Scientist: A tyrosine ring stands on a strand of this bacterial ThiS family protein, able both to pack and to hydrogen-bond. What does our nanobody place around it?

The target is: MPTVHFTANLQRHVASPTIVVEGATVGEVLAAVFEQNPRLRGYVVDEQGAVRKHMNVFIDGVQLRDRAGTSDAVTPESEIYVIQALSGG

The starting nanobody is: EVQLVESGGGVVQPGGSLRLSCAASGFTVSNYFMSWVRQAPGKGPEWVSSIGKGNGIRMYADSVKGRFTISRDNSKNTLYLQMNSLRPEDTALYYCAKDDPISWLEDRSSQGTLVTVSS

Colleague: All structures here are predicted, and effects on binding are computed from them, not measured. With each chain numbered sequentially, rather than by an antibody scheme, that ring is target Tyr81. Binder Phe33, Ile57 and Met59 lie against it. The binder's third variable loop, CDR3, meets the target's helical Ala8, Asn9 and Arg12, and joins the framework around target Leu86.

Scientist: What happens with binder Gly52 to Arg and Glu106 to Asp?

Colleague: The pair is predicted to diminish binding, and no reliable pose emerges. Gly52, in CDR2, grazes target Tyr81, while Glu106 forms a salt bridge with target Arg12. Arginine may crowd the ring, or the shorter aspartate may reach poorly.

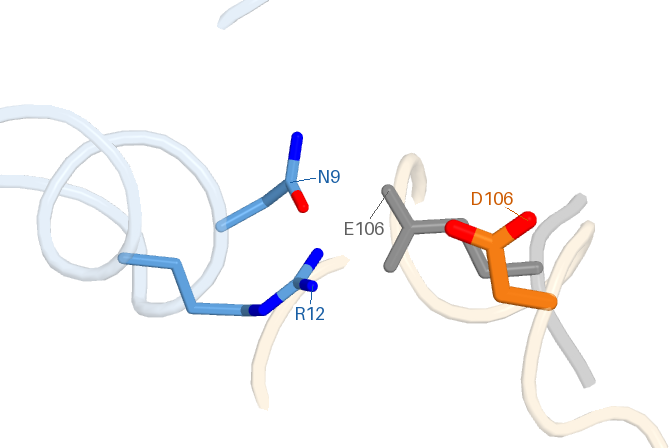
Glu106 to Asp is overlaid on the earlier pose, with the old side chain gray, the new one orange, and target Asn9 and Arg12 blue. Only one of the repeated predictions is pictured each time, with dashes for its possible hydrogen bonds; a bond that most other predictions lack is treated as absent in the text.

Scientist: And Asp100 to Val with Glu106 to Leu, both in CDR3?

Colleague: Predicted binding diminishes, leaving the pose uncertain. Asp100 rests against target Thr7 and Asn9 and hydrogen-bonds to the backbone of Ala8 and Asn9. Hydrocarbon side chains can replace neither those bonds nor Glu106's salt bridge.

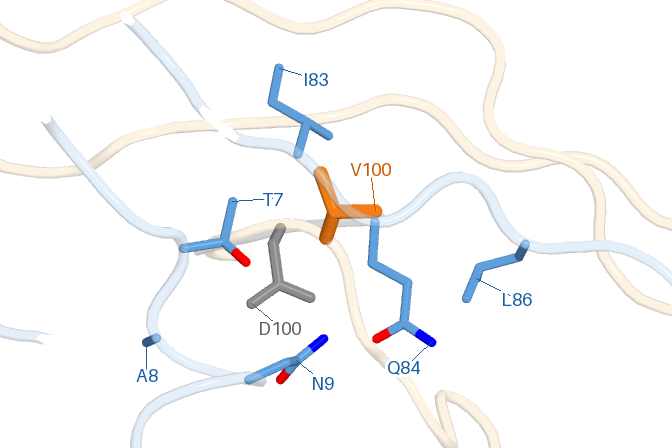
Asp100 to Val is shown near target Thr7, Ala8, Asn9 and Leu86.

Scientist: What about Gly52 to Leu with Asp99 to Glu?

Colleague: This mutant is also predicted to diminish binding, and cannot be placed reliably. Leucine adds bulk beside target Tyr81, and glutamate lengthens a side chain that touches target Ala8. Either might spoil the fit.

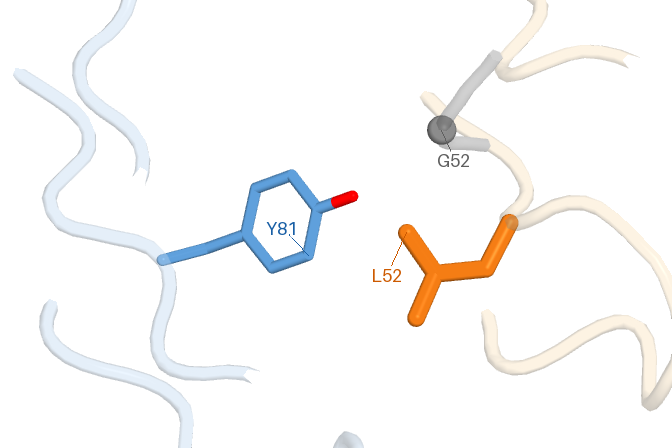
Gly52 to Leu is shown beside target Tyr81.

Scientist: Suppose we combine Ile102 to Thr with Glu106 to Leu?

Colleague: Predicted binding holds about level, so the start remains the working design. Ile102 touches target Asn9, Gln84 and Leu86; threonine keeps Leu86 and hydrogen-bonds to Asn9. The Arg12 salt bridge goes, as do binder Glu46's contact with target Gly88 and Leu105's with Leu86. The bridge may be dispensable, or the new bond may compensate.

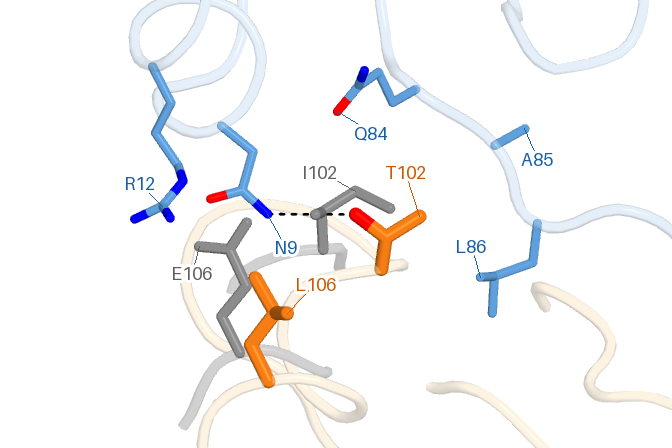
Ile102 to Thr and Glu106 to Leu appear with target Asn9, Arg12 and Leu86.

Scientist: How do Ile57 to Lys and Met59 to Val fare, at the end of CDR2?

Colleague: They are predicted to diminish binding, with no dependable pose. Ile57 lies on target Asp60 and Tyr81, and Met59 on Phe58 and Tyr81. Lysine could in principle pair with Asp60, but the two changes may leave the aromatic rings poorly covered.

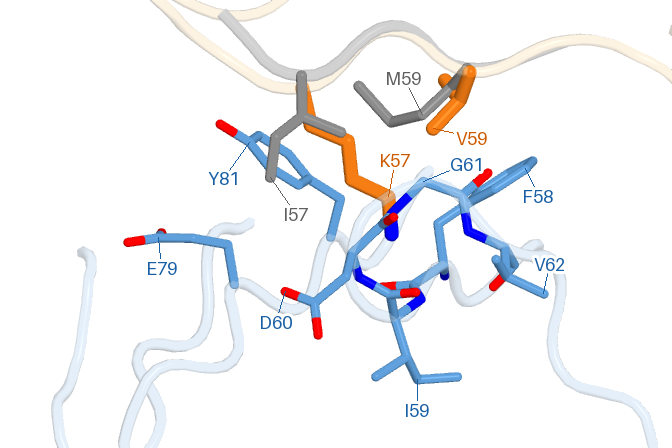
Ile57 to Lys and Met59 to Val are overlaid on the earlier pose near target Phe58, Asp60 and Tyr81.

Scientist: What does Asp100 to Val do alone?

Colleague: It diminishes predicted binding, and the pose is unresolved. In this design, aspartate's hydrogen bonds to the target backbone at Ala8 and Asn9 probably help seat CDR3.

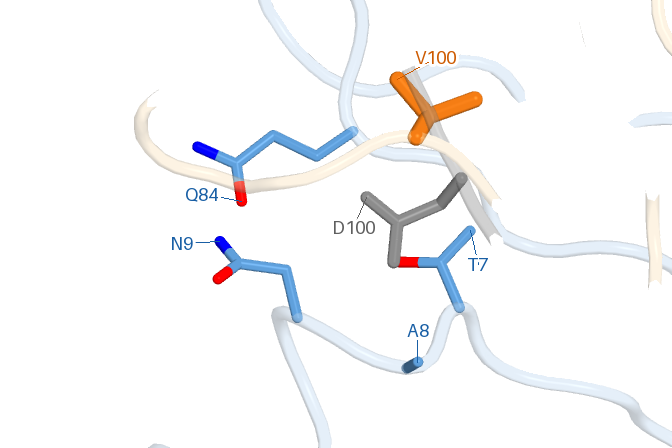
Asp100 to Val is overlaid on the earlier pose beside target Thr7, Ala8 and Asn9.

Scientist: And Lys53 to Glu, in CDR2?

Colleague: That is predicted to boost binding, and it enters the working design. Lysine has no lasting contact, whereas glutamate brushes target His5 and Tyr81, and binder Asn55 gains a hydrogen bond to Tyr81. This polar arrangement apparently outweighs the packing lost at target Gly88 and Gln84, and between binder Ile57 and Tyr81.

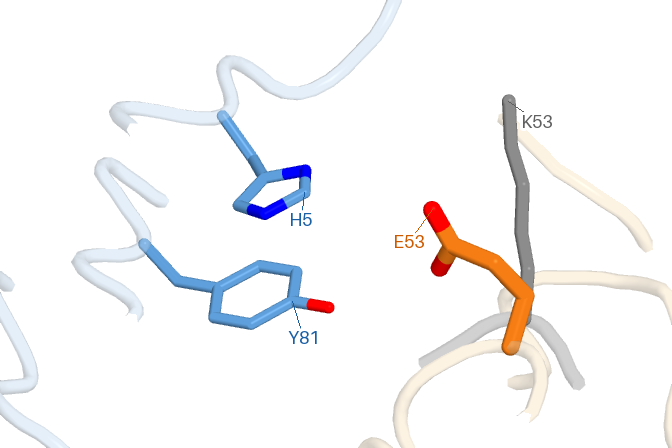
Lys53 to Glu is shown with target His5 and Tyr81.

Scientist: What of Leu105 to Lys, in CDR3?

Colleague: Binding is predicted to stay much the same, so leucine remains. It only skims target Leu86, so there seems little to lose. Lysine finds no regular partner, though binder Asp100 gains a hydrogen bond to target Thr7.

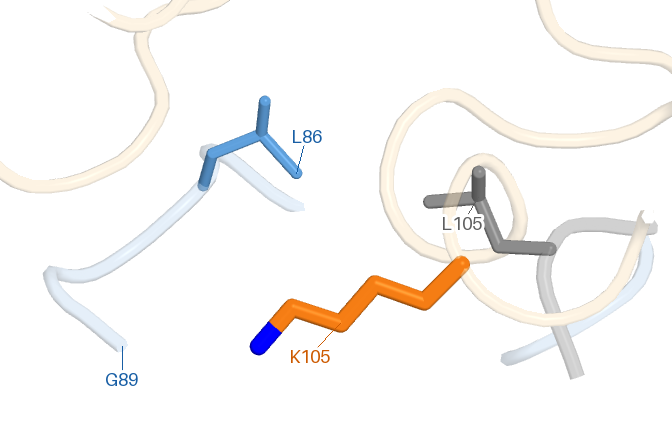
Leu105 to Lys is shown with target Leu86 and Gly89.

Scientist: How about Phe33 to Leu, in CDR1, with Asp100 to Val?

Colleague: Together they boost predicted binding, and both are kept. Phe33 touches target Thr7, Tyr81 and Ile83; leucine retains only Tyr81. Val100 packs against target Thr7, Asn9 and Leu86 and bonds to Asn9 through its own backbone. Binder Asp99 gains a hydrogen bond to the Ala8 backbone, perhaps taking over Asp100's role, while Ile102 leaves Leu86. Valine's different showing here may depend on Leu33, Glu53 or both.

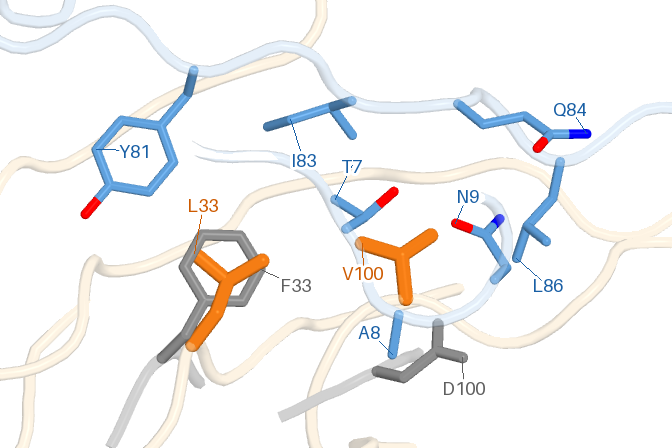
Asp100 to Val and Phe33 to Leu appear with target Thr7, Asn9, Tyr81 and Leu86.

Scientist: What comes of Ile102 to Thr, Trp104 to Phe and Leu105 to Tyr?

Colleague: A boost in binding is predicted, and all three join the working design. Threonine touches target Asn9 and Arg12 just as isoleucine does, and positions 104 and 105 have no persistent contact before or after. The contacts don't explain the gain.

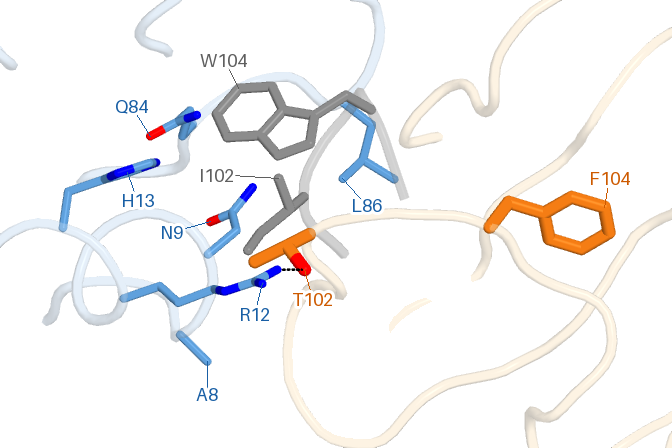
Ile102 to Thr and Trp104 to Phe appear with target Asn9, Arg12 and Leu86.

Scientist: And Glu53 to Met?

Colleague: It is predicted to diminish binding sharply. In the working design, Glu53 now hydrogen-bonds to target His5 and Tyr81. Methionine merely grazes Tyr81, and binder Asn55 loses its bond there too. The lengths are similar, so the carboxylate is probably what matters.

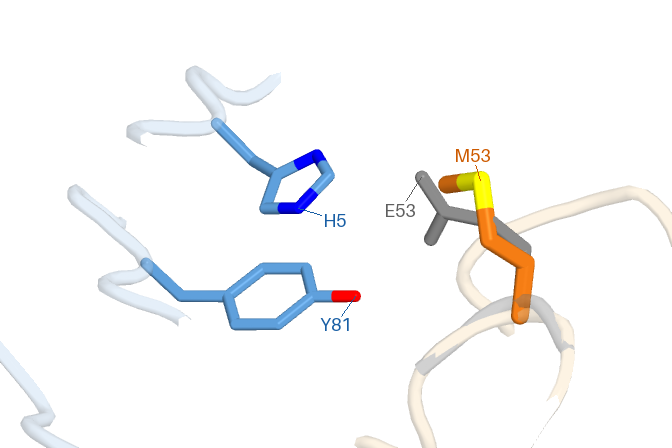
Glu53 to Met is shown with target His5 and Tyr81.

Scientist: What about Gly54 to His with Ser103 to Ala?

Colleague: These mutations are predicted to boost binding, so both carry forward. Position 54, in CDR2, has no stable contact either way. In CDR3, alanine lightly touches target Leu86, where serine has no regular partner, and binder Glu53 loses its bond to target His5. A methyl suits a leucine neighbour, but that hardly establishes the cause.

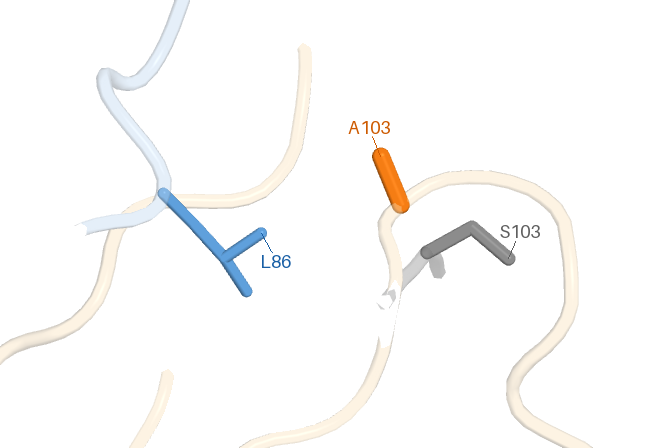
Ser103 to Ala is shown beside target Leu86.

Scientist: Suppose we make Met59 to Leu, Val100 to Asn and Tyr105 to Asp?

Colleague: Predicted binding diminishes greatly, without a trustworthy pose. Met59 now spans target Phe58, Tyr81 and Ile83, Val100 touches Thr7, Asn9 and Leu86, and Tyr105 has come to lie against Arg12 and hydrogen-bond to it. The mutant alters all three patches, so no single change can be blamed.

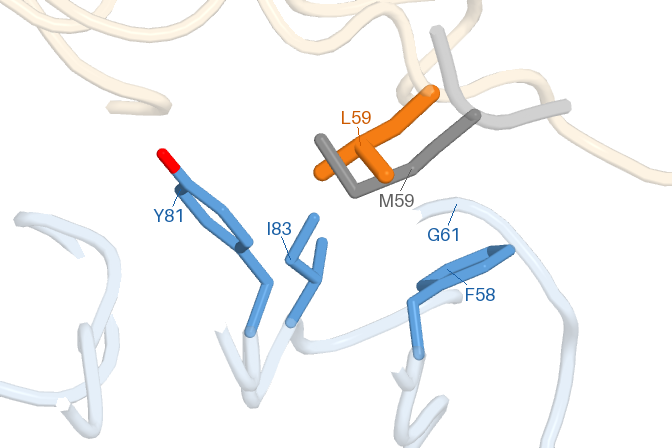
Met59 to Leu is shown with target Phe58, Tyr81 and Ile83.

Scientist: And Arg58 to Ser, Met59 to Ile and Asp99 to His?

Colleague: They too are predicted to diminish binding greatly, leaving the placement uncertain. Binder Arg58 only brushes target Gly61. Branched isoleucine may fit the hydrophobic patch less well than flexible methionine, and histidine may not reproduce Asp99's bond to the target's Ala8 backbone.

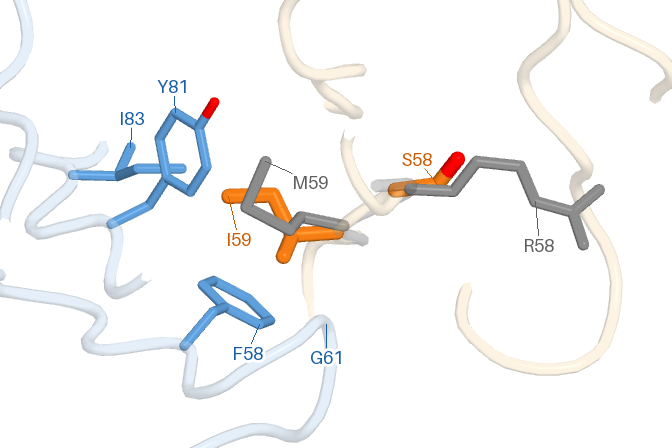
Met59 to Ile and Arg58 to Ser are overlaid on the earlier pose near target Phe58, Gly61, Tyr81 and Ile83.

Scientist: How do Gly52 to Val, Ile57 to Tyr and Met59 to Glu fare?

Colleague: Binding is predicted to diminish steeply, and no convincing pose appears. Valine adds bulk beside target Tyr81, tyrosine replaces an isoleucine nestled against target Asp60 and Glu79, and glutamate brings charge to a hydrophobic patch. Any of these could contribute.

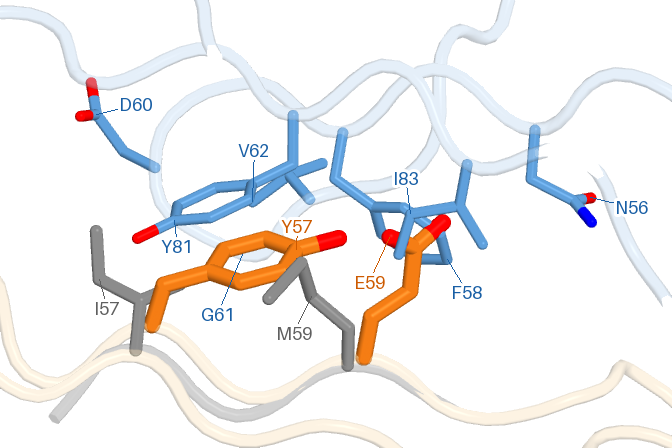
Met59 to Glu and Ile57 to Tyr are overlaid on the earlier pose near target Phe58, Asp60 and Tyr81.

Scientist: What about Glu53 to Leu with Phe104 to Tyr?

Colleague: That pair strongly diminishes predicted binding. Position 104 still has no lasting contact. Leucine skims target His5 and Tyr81 but cannot supply glutamate's hydrogen bond. Binder Asn55 also loses its Tyr81 bond, and Trp47 leaves target Ala85. The resemblance to the methionine mutant points toward position 53.

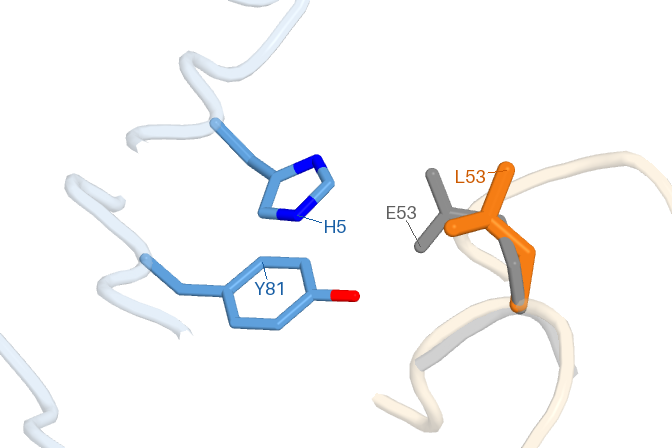
Glu53 to Leu is shown with target His5 and Tyr81.

Scientist: And Asp99 to Phe, Pro101 to Trp and Tyr105 to Gln?

Colleague: The prediction is greatly diminished binding. Phenylalanine gives up Asp99's hold on target Thr7 and Ala8, and glutamine trades Tyr105's Arg12 contacts for a glancing touch on Asn9. Proline only grazes target Asn9 and Leu86, whereas tryptophan lies against Ala8, Asn9 and Arg12, and binder Phe104 reaches Leu86. But framework Pro45 and Glu46 lose contacts along the target's Ser87–Gly88 tail. The added packing apparently cannot repay these losses.

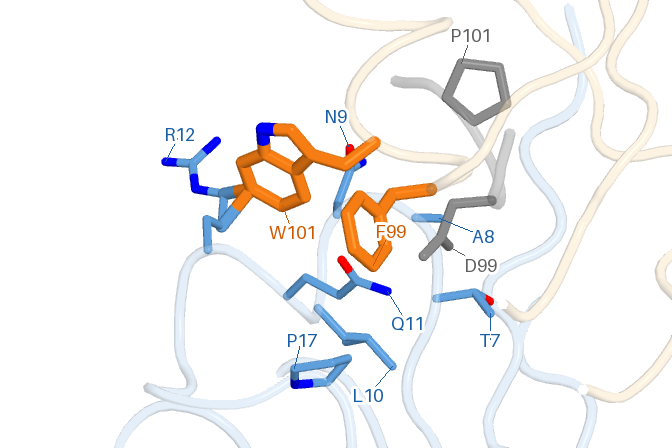
Pro101 to Trp and Asp99 to Phe appear with target Thr7, Ala8, Asn9 and Arg12.

Scientist: What does Pro101 to Asp do?

Colleague: It is predicted to diminish binding, so proline stays. Aspartate gains a salt bridge with target Arg12, yet the same framework contacts with the tail disappear. Proline's rigidity may shape CDR3 in a way that lets the tail settle.

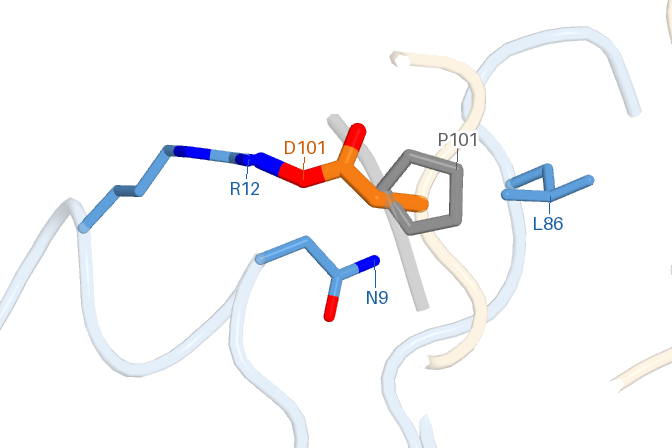
Pro101 to Asp is shown with target Asn9, Arg12 and Leu86.

Scientist: Which design comes out best overall?

Colleague: The working design carrying Leu33, Glu53, His54, Val100, Thr102, Ala103, Phe104 and Tyr105. It is predicted to bind far better than the start, with a confidently modelled interface.

Its sequence is: EVQLVESGGGVVQPGGSLRLSCAASGFTVSNYLMSWVRQAPGKGPEWVSSIGEHNGIRMYADSVKGRFTISRDNSKNTLYLQMNSLRPEDTALYYCAKDVPTAFYEDRSSQGTLVTVSS

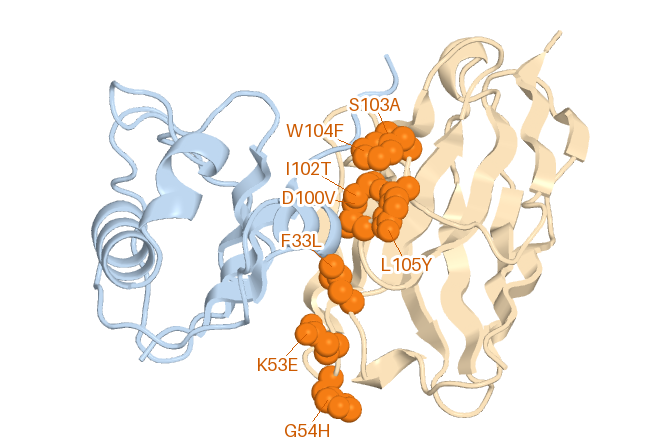
The whole complex shows the target in pale blue and the binder in pale orange, with side chains that differ from the start as orange spheres.

Scientist: So what does this target want from a binder?

Colleague: Around target Tyr81, the predictions favor hydrogen-bonding partners, Glu53 and Asn55, alongside hydrophobic Leu33 and Met59, with Ile57 nearby. At the target helix, they favor Asp99 bonding to the backbone, compact Val100 and Thr102 for packing, and Tyr105 against Arg12, although valine is favored only in the company of Leu33 and Glu53. Binder framework residues 44 to 47 hold the target's Leu86–Gly88 tail through packing and backbone hydrogen bonds.

The predictions argue against hydrophobic replacements for Glu53, and against trading Pro101 for a salt bridge at the tail's expense. Enlarging Gly52 or replacing Met59 or Asp99 also looks risky, though that evidence comes only from combined mutations.